User: The target is the uncharacterized protein Mb0899c from Mycobacterium bovis.

Target sequence: WLLVRGHGPQQPEISAYSHGHLTRVGPYLYCNVVDLDDCQTPQAQGELPVSERYPVQLSVPEVISRAPWRLLQVYQDPANTTSTLFRPDTRLAVTIPTVDPQRGRLTGIVVQLLTLVVDHSGELRDVPHAEWSVRLIF

Starting nanobody, numbered sequentially along the chain: QVQLVESGGGLVQAGGSLRLSCAASGFTSSILATAWFRRAPGKEREFVAAIIILFGETFYTDSVKGRFTISRDHAKNTVSLQMNSLRPEDTAVYYCATFSRITGKIYWGQGTRVTVSA

This is the structural model for those sequences.
Amino acid sequence: WLLVRGHGPQQPEISAYSHGHLTRVGPYLYCNVVDLDDCQTPQAQGELPVSERYPVQLSVPEVISRAPWRLLQVYQDPANTTSTLFRPDTRLAVTIPTVDPQRGRLTGIVVQLLTLVVDHSGELRDVPHAEWSVRLIF
Amino acid sequence: QVQLVESGGGLVQAGGSLRLSCAASGFTSSILATAWFRRAPGKEREFVAAIIILFGETFYTDSVKGRFTISRDHAKNTVSLQMNSLRPEDTAVYYCATFSRITGKIYWGQGTRVTVSA
């Protein structure tokens, strides 16, 4: 049963701000950490107006920052997408330029809240169990 | 893992059209973006077009803008590249690639050859 458990407690939101514009958004995917097939899939996506002149200020709530989490920076050429892992309790806010000299314009960001699973080879892997997205609008 | 199979390449005269297809299989729900790249003989692989599936946005390199259209069929897990008004300089092996948000890796197809004769 993966569709909707939409009567549960308030789902955590991330915040993204740039030059007078603010968006707060809940996850588009939120799964039970002990059963990754047990997911809520709210149709949430943030949109943030931006310009090349001002960065994005991303903030995550404590439920995210207390766990390992990952930031994906998605560019127009998706081969340029970057992934940054943050260890628990090390970062709750990130400043993200909207243009990279090497990678071009940032099209959006994804925040992933991670959990550990054992893969088929017996290795521990960090996998997302919840995800948030913000599309940047130039 | 995601597996990609390109199709639709071939020989066409300048001014003609081709439609390339990229069929994805495996863990396709992880795909954040799909793109087409091309490699002409003696040159490096270059970006052609992308669809950022998560955000519903498309992007094109300048030399193909207005002539090529990237589109997605979610039900078939297929991304297509419609190439119109083809020129001899579009001659290349065309590669489909996907970025997985779960693995953080890019996955490449084997390529399909497009030849545009004068």

All structures and outcomes here come from comparing computed predictions, not from measurements.

The first candidate carries F99Y/G104A in the binder's CDR3. F99 rests against target T81, while G104 has no steady contact. Is it predicted to bind more tightly than the starting design?

Reply: No, far less tightly. Y99 still meets target T81, and A104 only grazes target R70 and S83. These small changes do not explain the loss. The start remains the working design.

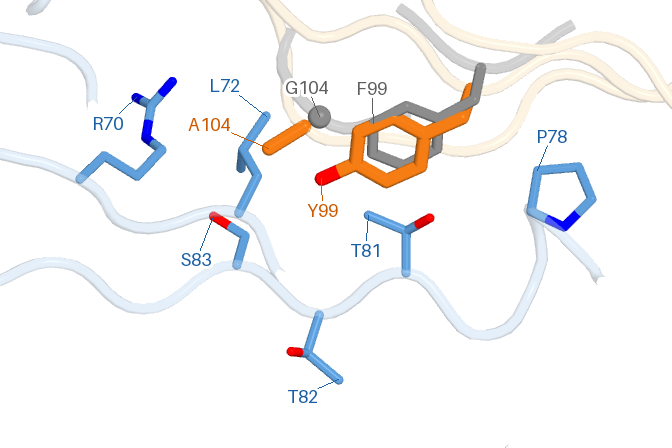
F99Y/G104A near target R70, T81 and S83, with old side chains gray, new ones orange and target residues blue. These views use one predicted model apiece and draw its polar contacts as dashes; the description keeps to bonds found in a majority of the models.

User: Binder I52 touches target P78, R101 hydrogen-bonds to target Y28 and Q112 and forms a salt bridge with E131, and T103 has no steady partner. Is predicted binding weaker or stronger with I52W/R101W/T103I?

Reply: Much weaker, and no reliable bound arrangement emerges. Losing the charge pair and adding two bulky tryptophans could both hurt, but their effects cannot be separated.

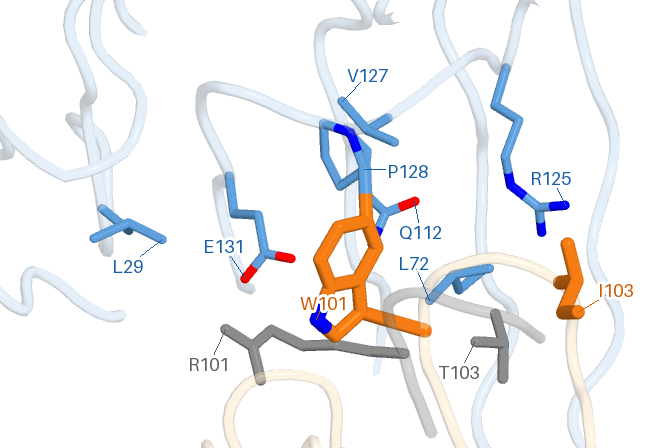
R101W/T103I with target Q112, P128 and E131.

User: Suppose someone swaps in L54A/F55Y. In CDR2, L54 contacts target Y28, Q45 and S133, and F55 nestles among target V74, T107, G108, V134 and R135. Is that an expected upgrade for binding?

Reply: No, a large downgrade, with the binder's placement uncertain. Alanine removes most of leucine's packing surface, and tyrosine's hydroxyl may fit poorly where the ring is so closely surrounded.

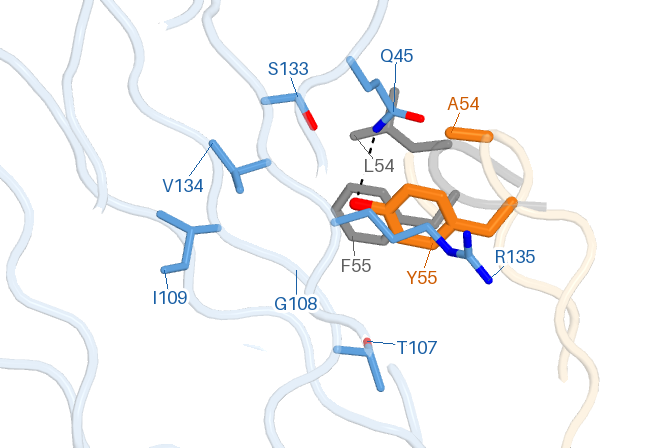
L54A/F55Y with target Q45, T107, G108 and R135.

User: Binder I52 lies on target P78, F55 on the patch around target V134, and F59 on target Q76 and T107. Tell me whether I52V/F55W/F59Q makes modelled binding better or worse.

Reply: Far worse, with no dependable complex to inspect. Enlarging one hydrophobic side chain, shortening another and making a third polar plausibly spoils the fit of CDR2.

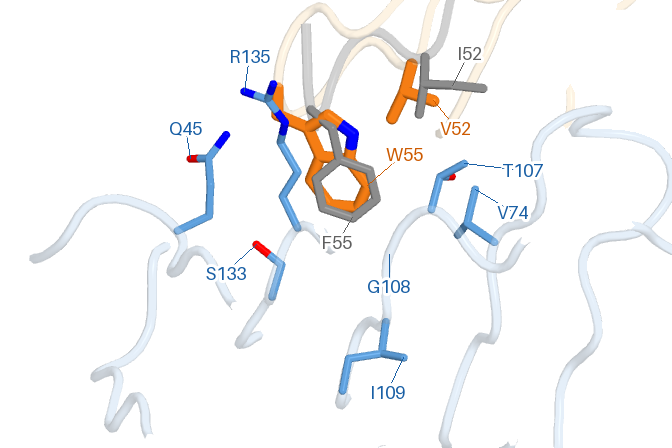
I52V/F55W with target V74, T107 and R135.

User: Binder A35 and A50 both touch target P78, and F99 touches target T81. Is A35M/A50Y/F99Y predicted to bind more tightly than the working design?

Reply: No, much less tightly, and the binder finds no clear position. The two alanines probably leave room for the proline that methionine and tyrosine would crowd, though no mutation is isolated here.

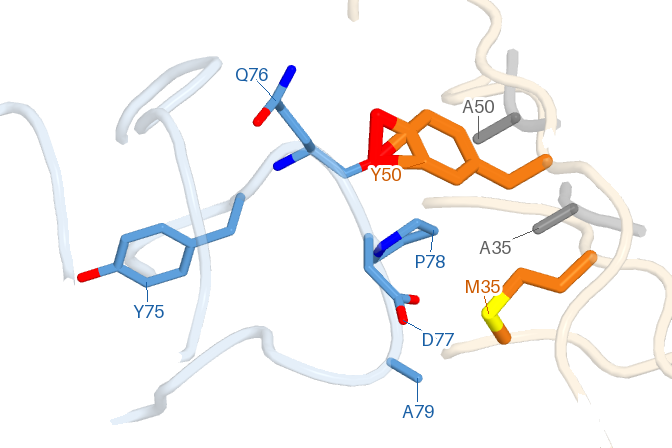
A35M/A50Y with target D77, P78 and A79.

User: Binder A33 also touches target P78, while S100 has no steady contact. Weaker or stronger in the predictions: A33S/S100N?

Reply: Far weaker. There is no trustworthy bound structure, so contacts cannot explain why two modest changes cost so much.

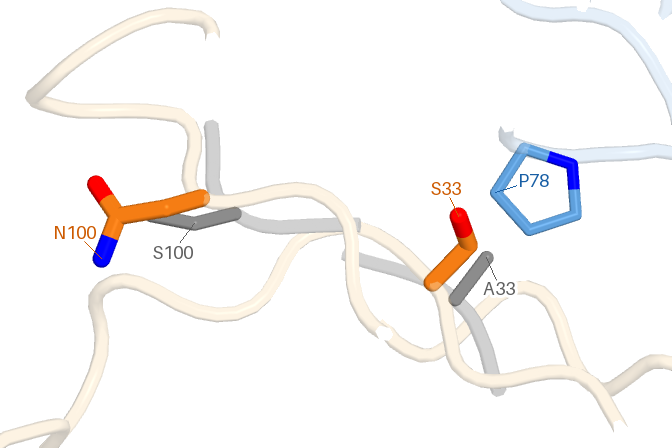
A33S/S100N with target P78.

User: Binder E57 forms a salt bridge with target R135, and T28 and T58 make no lasting contact. Would T28V/E57D/T58I be a predicted upgrade?

Reply: Yes, an upgrade, and it becomes the working design. D57 keeps the salt bridge, V28 and I58 have no steady partners, and binder F55 gains contact with target Q45. The shorter acid or the threonine replacements may help the loops settle, but the credit belongs to the set.

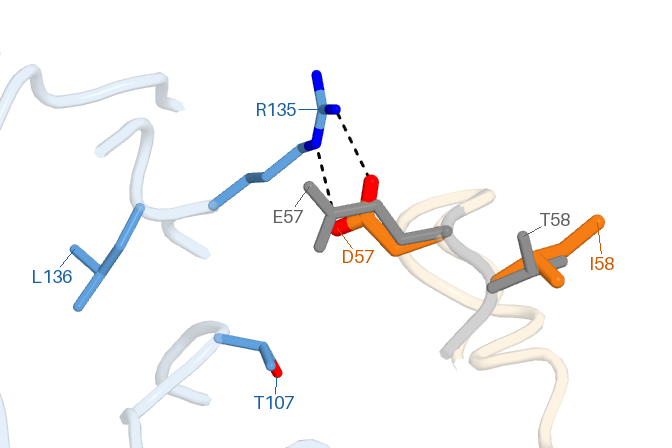
E57D/T58I with target T107, R135 and L136.

User: Binder D57 pairs with target R135, while I102 rests on target P128 and makes a backbone hydrogen bond to target R70. Does D57E/I102R leave computed binding better or worse?

Reply: Neither; it looks about equal, so the working design stays. E57 retains the bridge. R102 gives up both isoleucine contacts and approaches the positively charged target R125, while binder R101 regains a hydrogen bond to target Y28. These changes may offset each other.

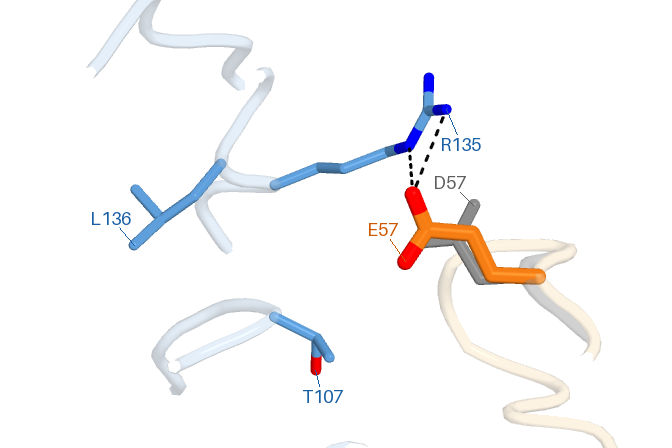
D57E with target T107, R135 and L136.

User: V28I/D57E/I102R changes those same contacts with target R135, P128 and R70, plus binder V28, which has no steady partner. Is it expected to bind more tightly than the working design?

Reply: No, probably less tightly. The contacts change as in the previous candidate, and I28 gains none, so they do not account for the possible decline.

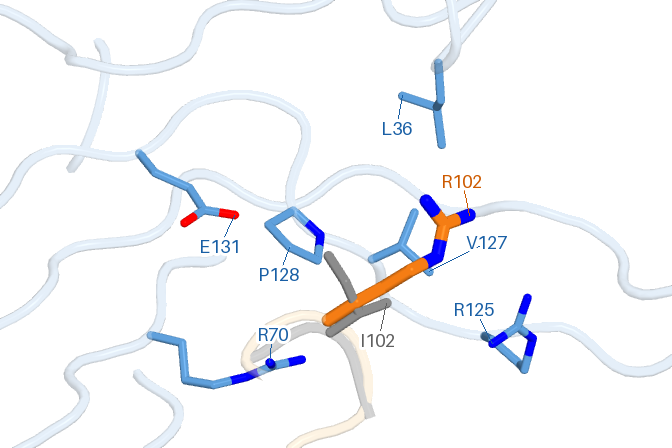
I102R with target R70, R125 and P128.

User: Binder F99 touches target T81, and I106 touches target A79. Is modelled binding weaker or stronger with F99Y/I106L?

Reply: Stronger, and both mutations join the working design. Y99 and L106 keep the same partners, so a subtler improvement in shape is one possible reason. F99Y also appears in two much weaker candidates, which shows how little a combined result says about one mutation.

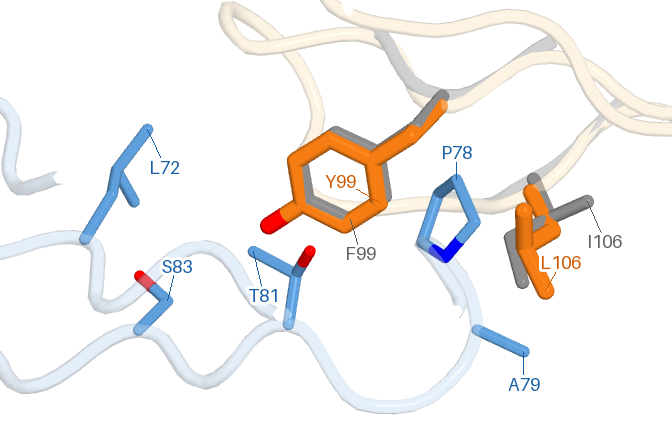
F99Y/I106L with target P78, A79 and T81.

User: Suppose the binder takes A50H/L54Q/D57Q. A50 meets target P78, L54 lies against target Y28, and D57 pairs with target R135. Is that an upgrade in predicted binding?

Reply: No, a large downgrade. New hydrogen bonds link H50 to the backbone of target Q76, Q54 to target Q45 and S133, and Q57 to target T107 and L136. Binder F27 gains contacts too. However, the salt bridge disappears, and binder A35 and F37 lose target D77, P78 and A79. The added bonds apparently cannot replace that charge pairing and packing.

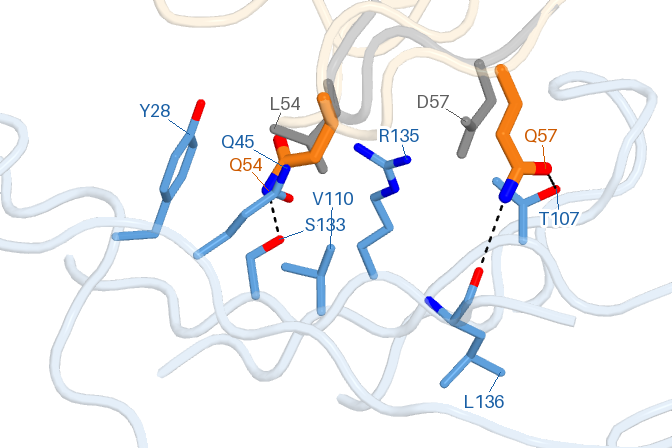
L54Q/D57Q with target Y28, T107, S133 and R135.

User: Binder A33 touches target P78, F55 sits among target V74, V134 and their neighbors, and I102 touches target P128. Tell me whether A33D/F55Q/I102H is expected to bind better or worse.

Reply: Far worse, without a convincing docked arrangement. Three nonpolar contact residues become polar or charged, and such groups are probably costly to bury against valines and prolines.

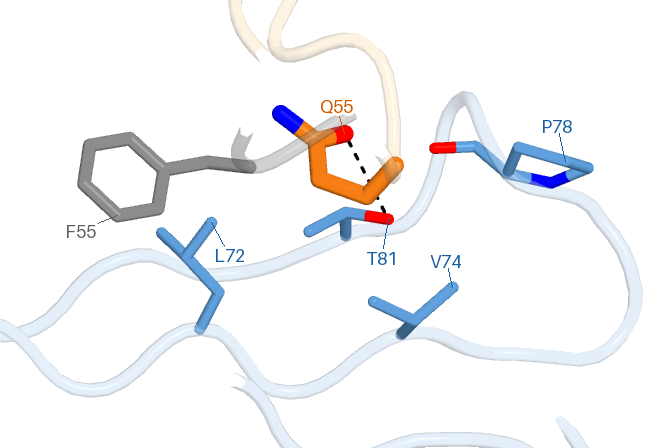
F55Q with target L72, V74, P78 and T81, the old binder overlaid on the new pose.

User: Binder V28 has no steady contact, A33 touches target P78, and Y99 touches target T81. Is V28T/A33S/Y99F modelled to bind more tightly?

Reply: No, slightly less tightly. F99 keeps target T81, but S33 only brushes target P78 and binder A50 loses it, although binder L106 picks it up. A looser fit around the proline may contribute.

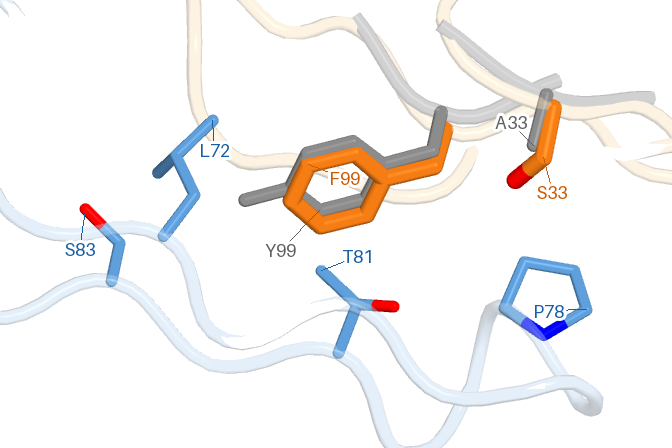
A33S/Y99F with target P78 and T81.

User: Binder I102 rests on target P128, while S29 and G104 lack steady contacts. Weaker or stronger by prediction: S29D/I102R/G104A?

Reply: Slightly stronger, and this becomes the working design. D29 has no steady partner, and A104 grazes target R70, L72 and S83. The backbones of binder R101 and R102 both gain hydrogen bonds to target R70, which may outweigh placing R102 near the like-charged target R125. The binder now contains both mutations of the first candidate, so their effect seems to depend on the surrounding sequence.

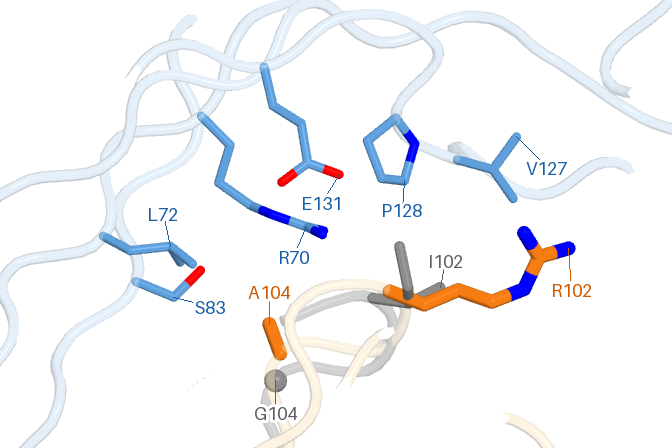
I102R/G104A with target R70, L72, S83 and P128.

User: Binder L54 contacts target Y28 and Q45, D57 pairs with target R135, and A104 skims target R70, L72 and S83. Would L54H/D57Q/A104Q upgrade computed binding?

Reply: No, it is a large downgrade, and the binding position becomes uncertain. Removing the acid again accompanies a steep loss, though replacing the leucine or enlarging the alanine could also be responsible.

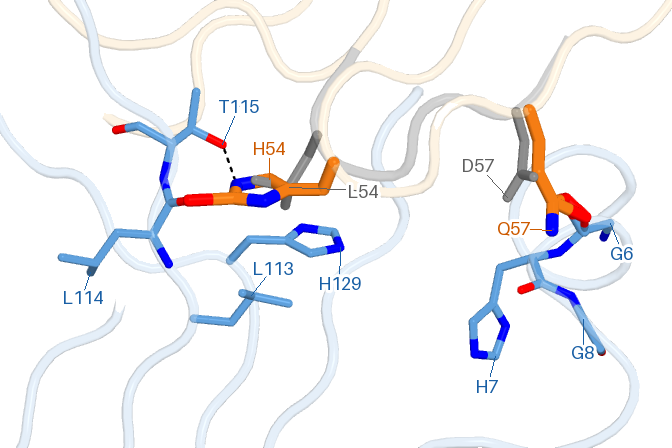
L54H/D57Q with target H7, L113, T115 and H129, the old binder overlaid on the new pose.

User: Binder A33 touches target P78, and R101 hydrogen-bonds to target Y28, R70 and Q112 while pairing with target E131. Does A33M/R101F make predicted binding better or worse?

Reply: Far worse. M33 touches target Q76 and P78, while binder A50 loses that proline. F101 lies against target V110 and keeps the backbone bond to target Q112, but loses the arginine's other interactions. Those polar losses are a likely cause, although methionine's bulk may contribute.

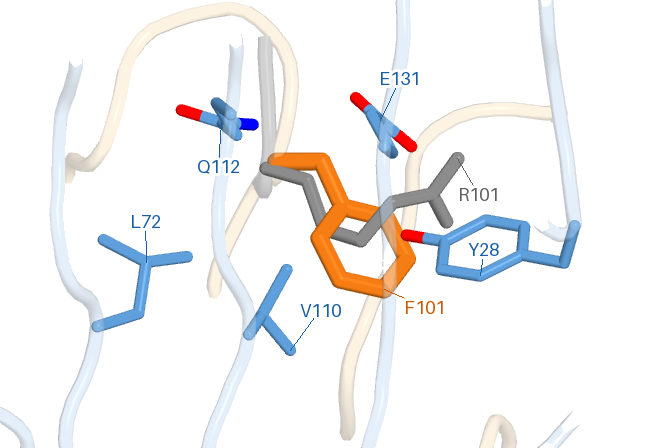
R101F with target Y28, V110, Q112 and E131.

User: Binder Y99 meets target T81, whereas S100 and K105 have no lasting partners. Is Y99F/S100N/K105Q expected to bind more tightly?

Reply: No, about as tightly, so the working design stays. F99 touches target L72 as well as T81, while binder F55 loses target Q45 and binder R102 loses its bond to target R70. The tyrosine hydroxyl seems dispensable in this combination.

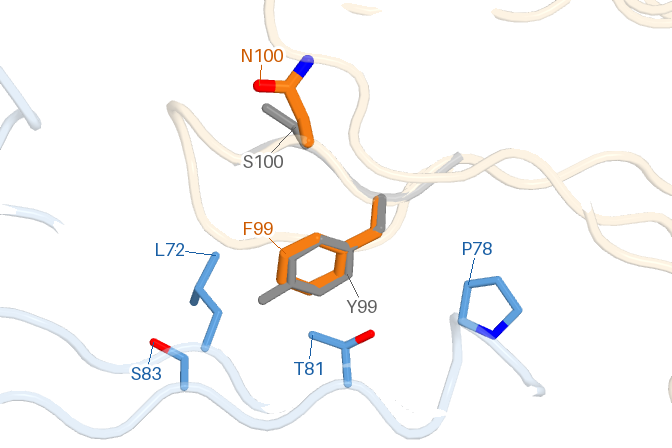
Y99F/S100N with target L72, T81 and S83.

User: Binder D29 has no steady contact, A33 rests on target P78, and Y99 on target T81. Is computed binding weaker or stronger with D29S/A33S/Y99F?

Reply: Neither, and the mutations are not kept. S33 only brushes target P78 and binder A50 loses it, but binder F37 gains it and F99 adds target L72. Redistributed packing may compensate for the serine here.

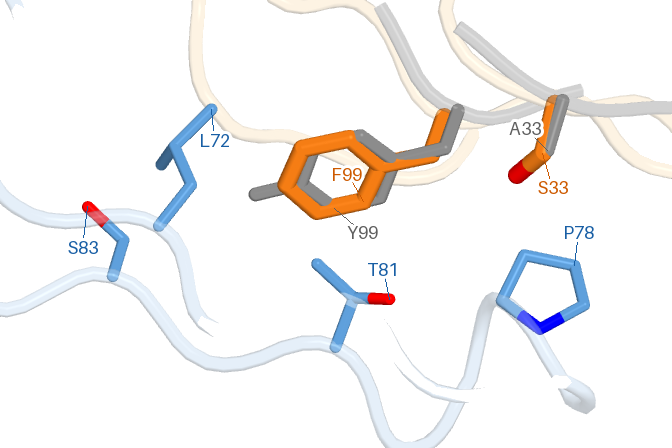
A33S/Y99F with target L72, P78 and T81.

User: Binder F59 lies against target Q76 and T107, and R102 bonds through its backbone to target R70 while sitting near target R125. Would F59W/R102K be a predicted upgrade?

Reply: No, more of a wash. W59 keeps both partners, suggesting room for a larger ring. K102 only grazes target R70, D126, V127 and P128. Both backbone bonds to target R70 disappear, perhaps balanced by less repulsion from target R125.

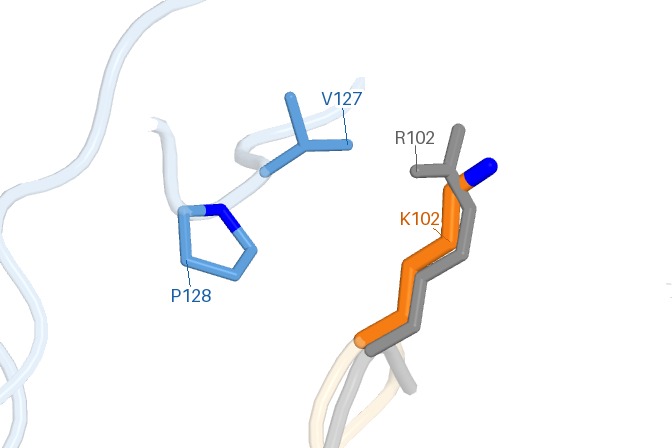
R102K with target V127 and P128.

User: Which design comes out best overall?

Reply: The working design carrying T28V/S29D/E57D/T58I/F99Y/I102R/G104A/I106L. It is predicted to bind far better than the start, with a confidently modelled interface.

Final sequence: QVQLVESGGGLVQAGGSLRLSCAASGFVDSILATAWFRRAPGKEREFVAAIIILFGDIFYTDSVKGRFTISRDHAKNTVSLQMNSLRPEDTAVYYCATYSRRTAKLYWGQGTRVTVSA

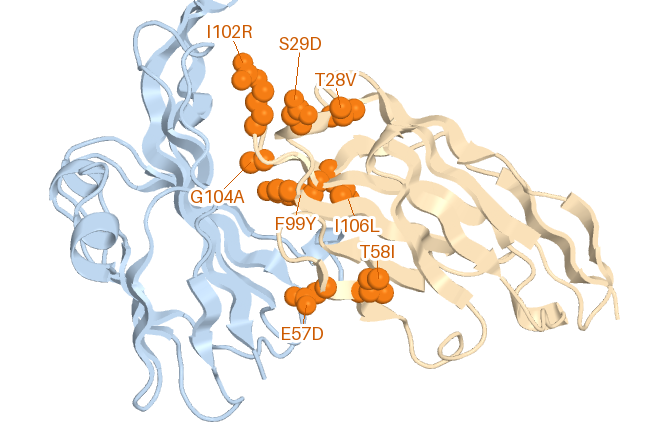
The whole final complex, with the target pale blue, the binder pale orange and side chains that differ from the start as orange spheres.

User: What does this target want from a binder?

Reply: The predictions favor close nonpolar packing supported by two salt bridges, although every candidate changes several residues, so individual preferences are inferred.

Around target P78, they favor small side chains at binder positions 33, 35 and 50, with framework F37 and F47 against target D77 and binder L106 against target A79. Binder L32 and I52 cover target V74. In CDR2, they favor L54 against target Y28, F55 in the patch around target G108 and V134, and an aromatic ring at 59.

The salt bridges call for an acid at binder position 57, either aspartate or glutamate, facing target R135, and arginine at 101 facing target E131. Elsewhere in CDR3, tyrosine or phenylalanine at 99 suits target T81, and position 102 accepts some variety.

The predictions argue against bulk or charge beside target P78, replacing binder L54 or F55, and removing either salt bridge, even in exchange for more hydrogen bonds.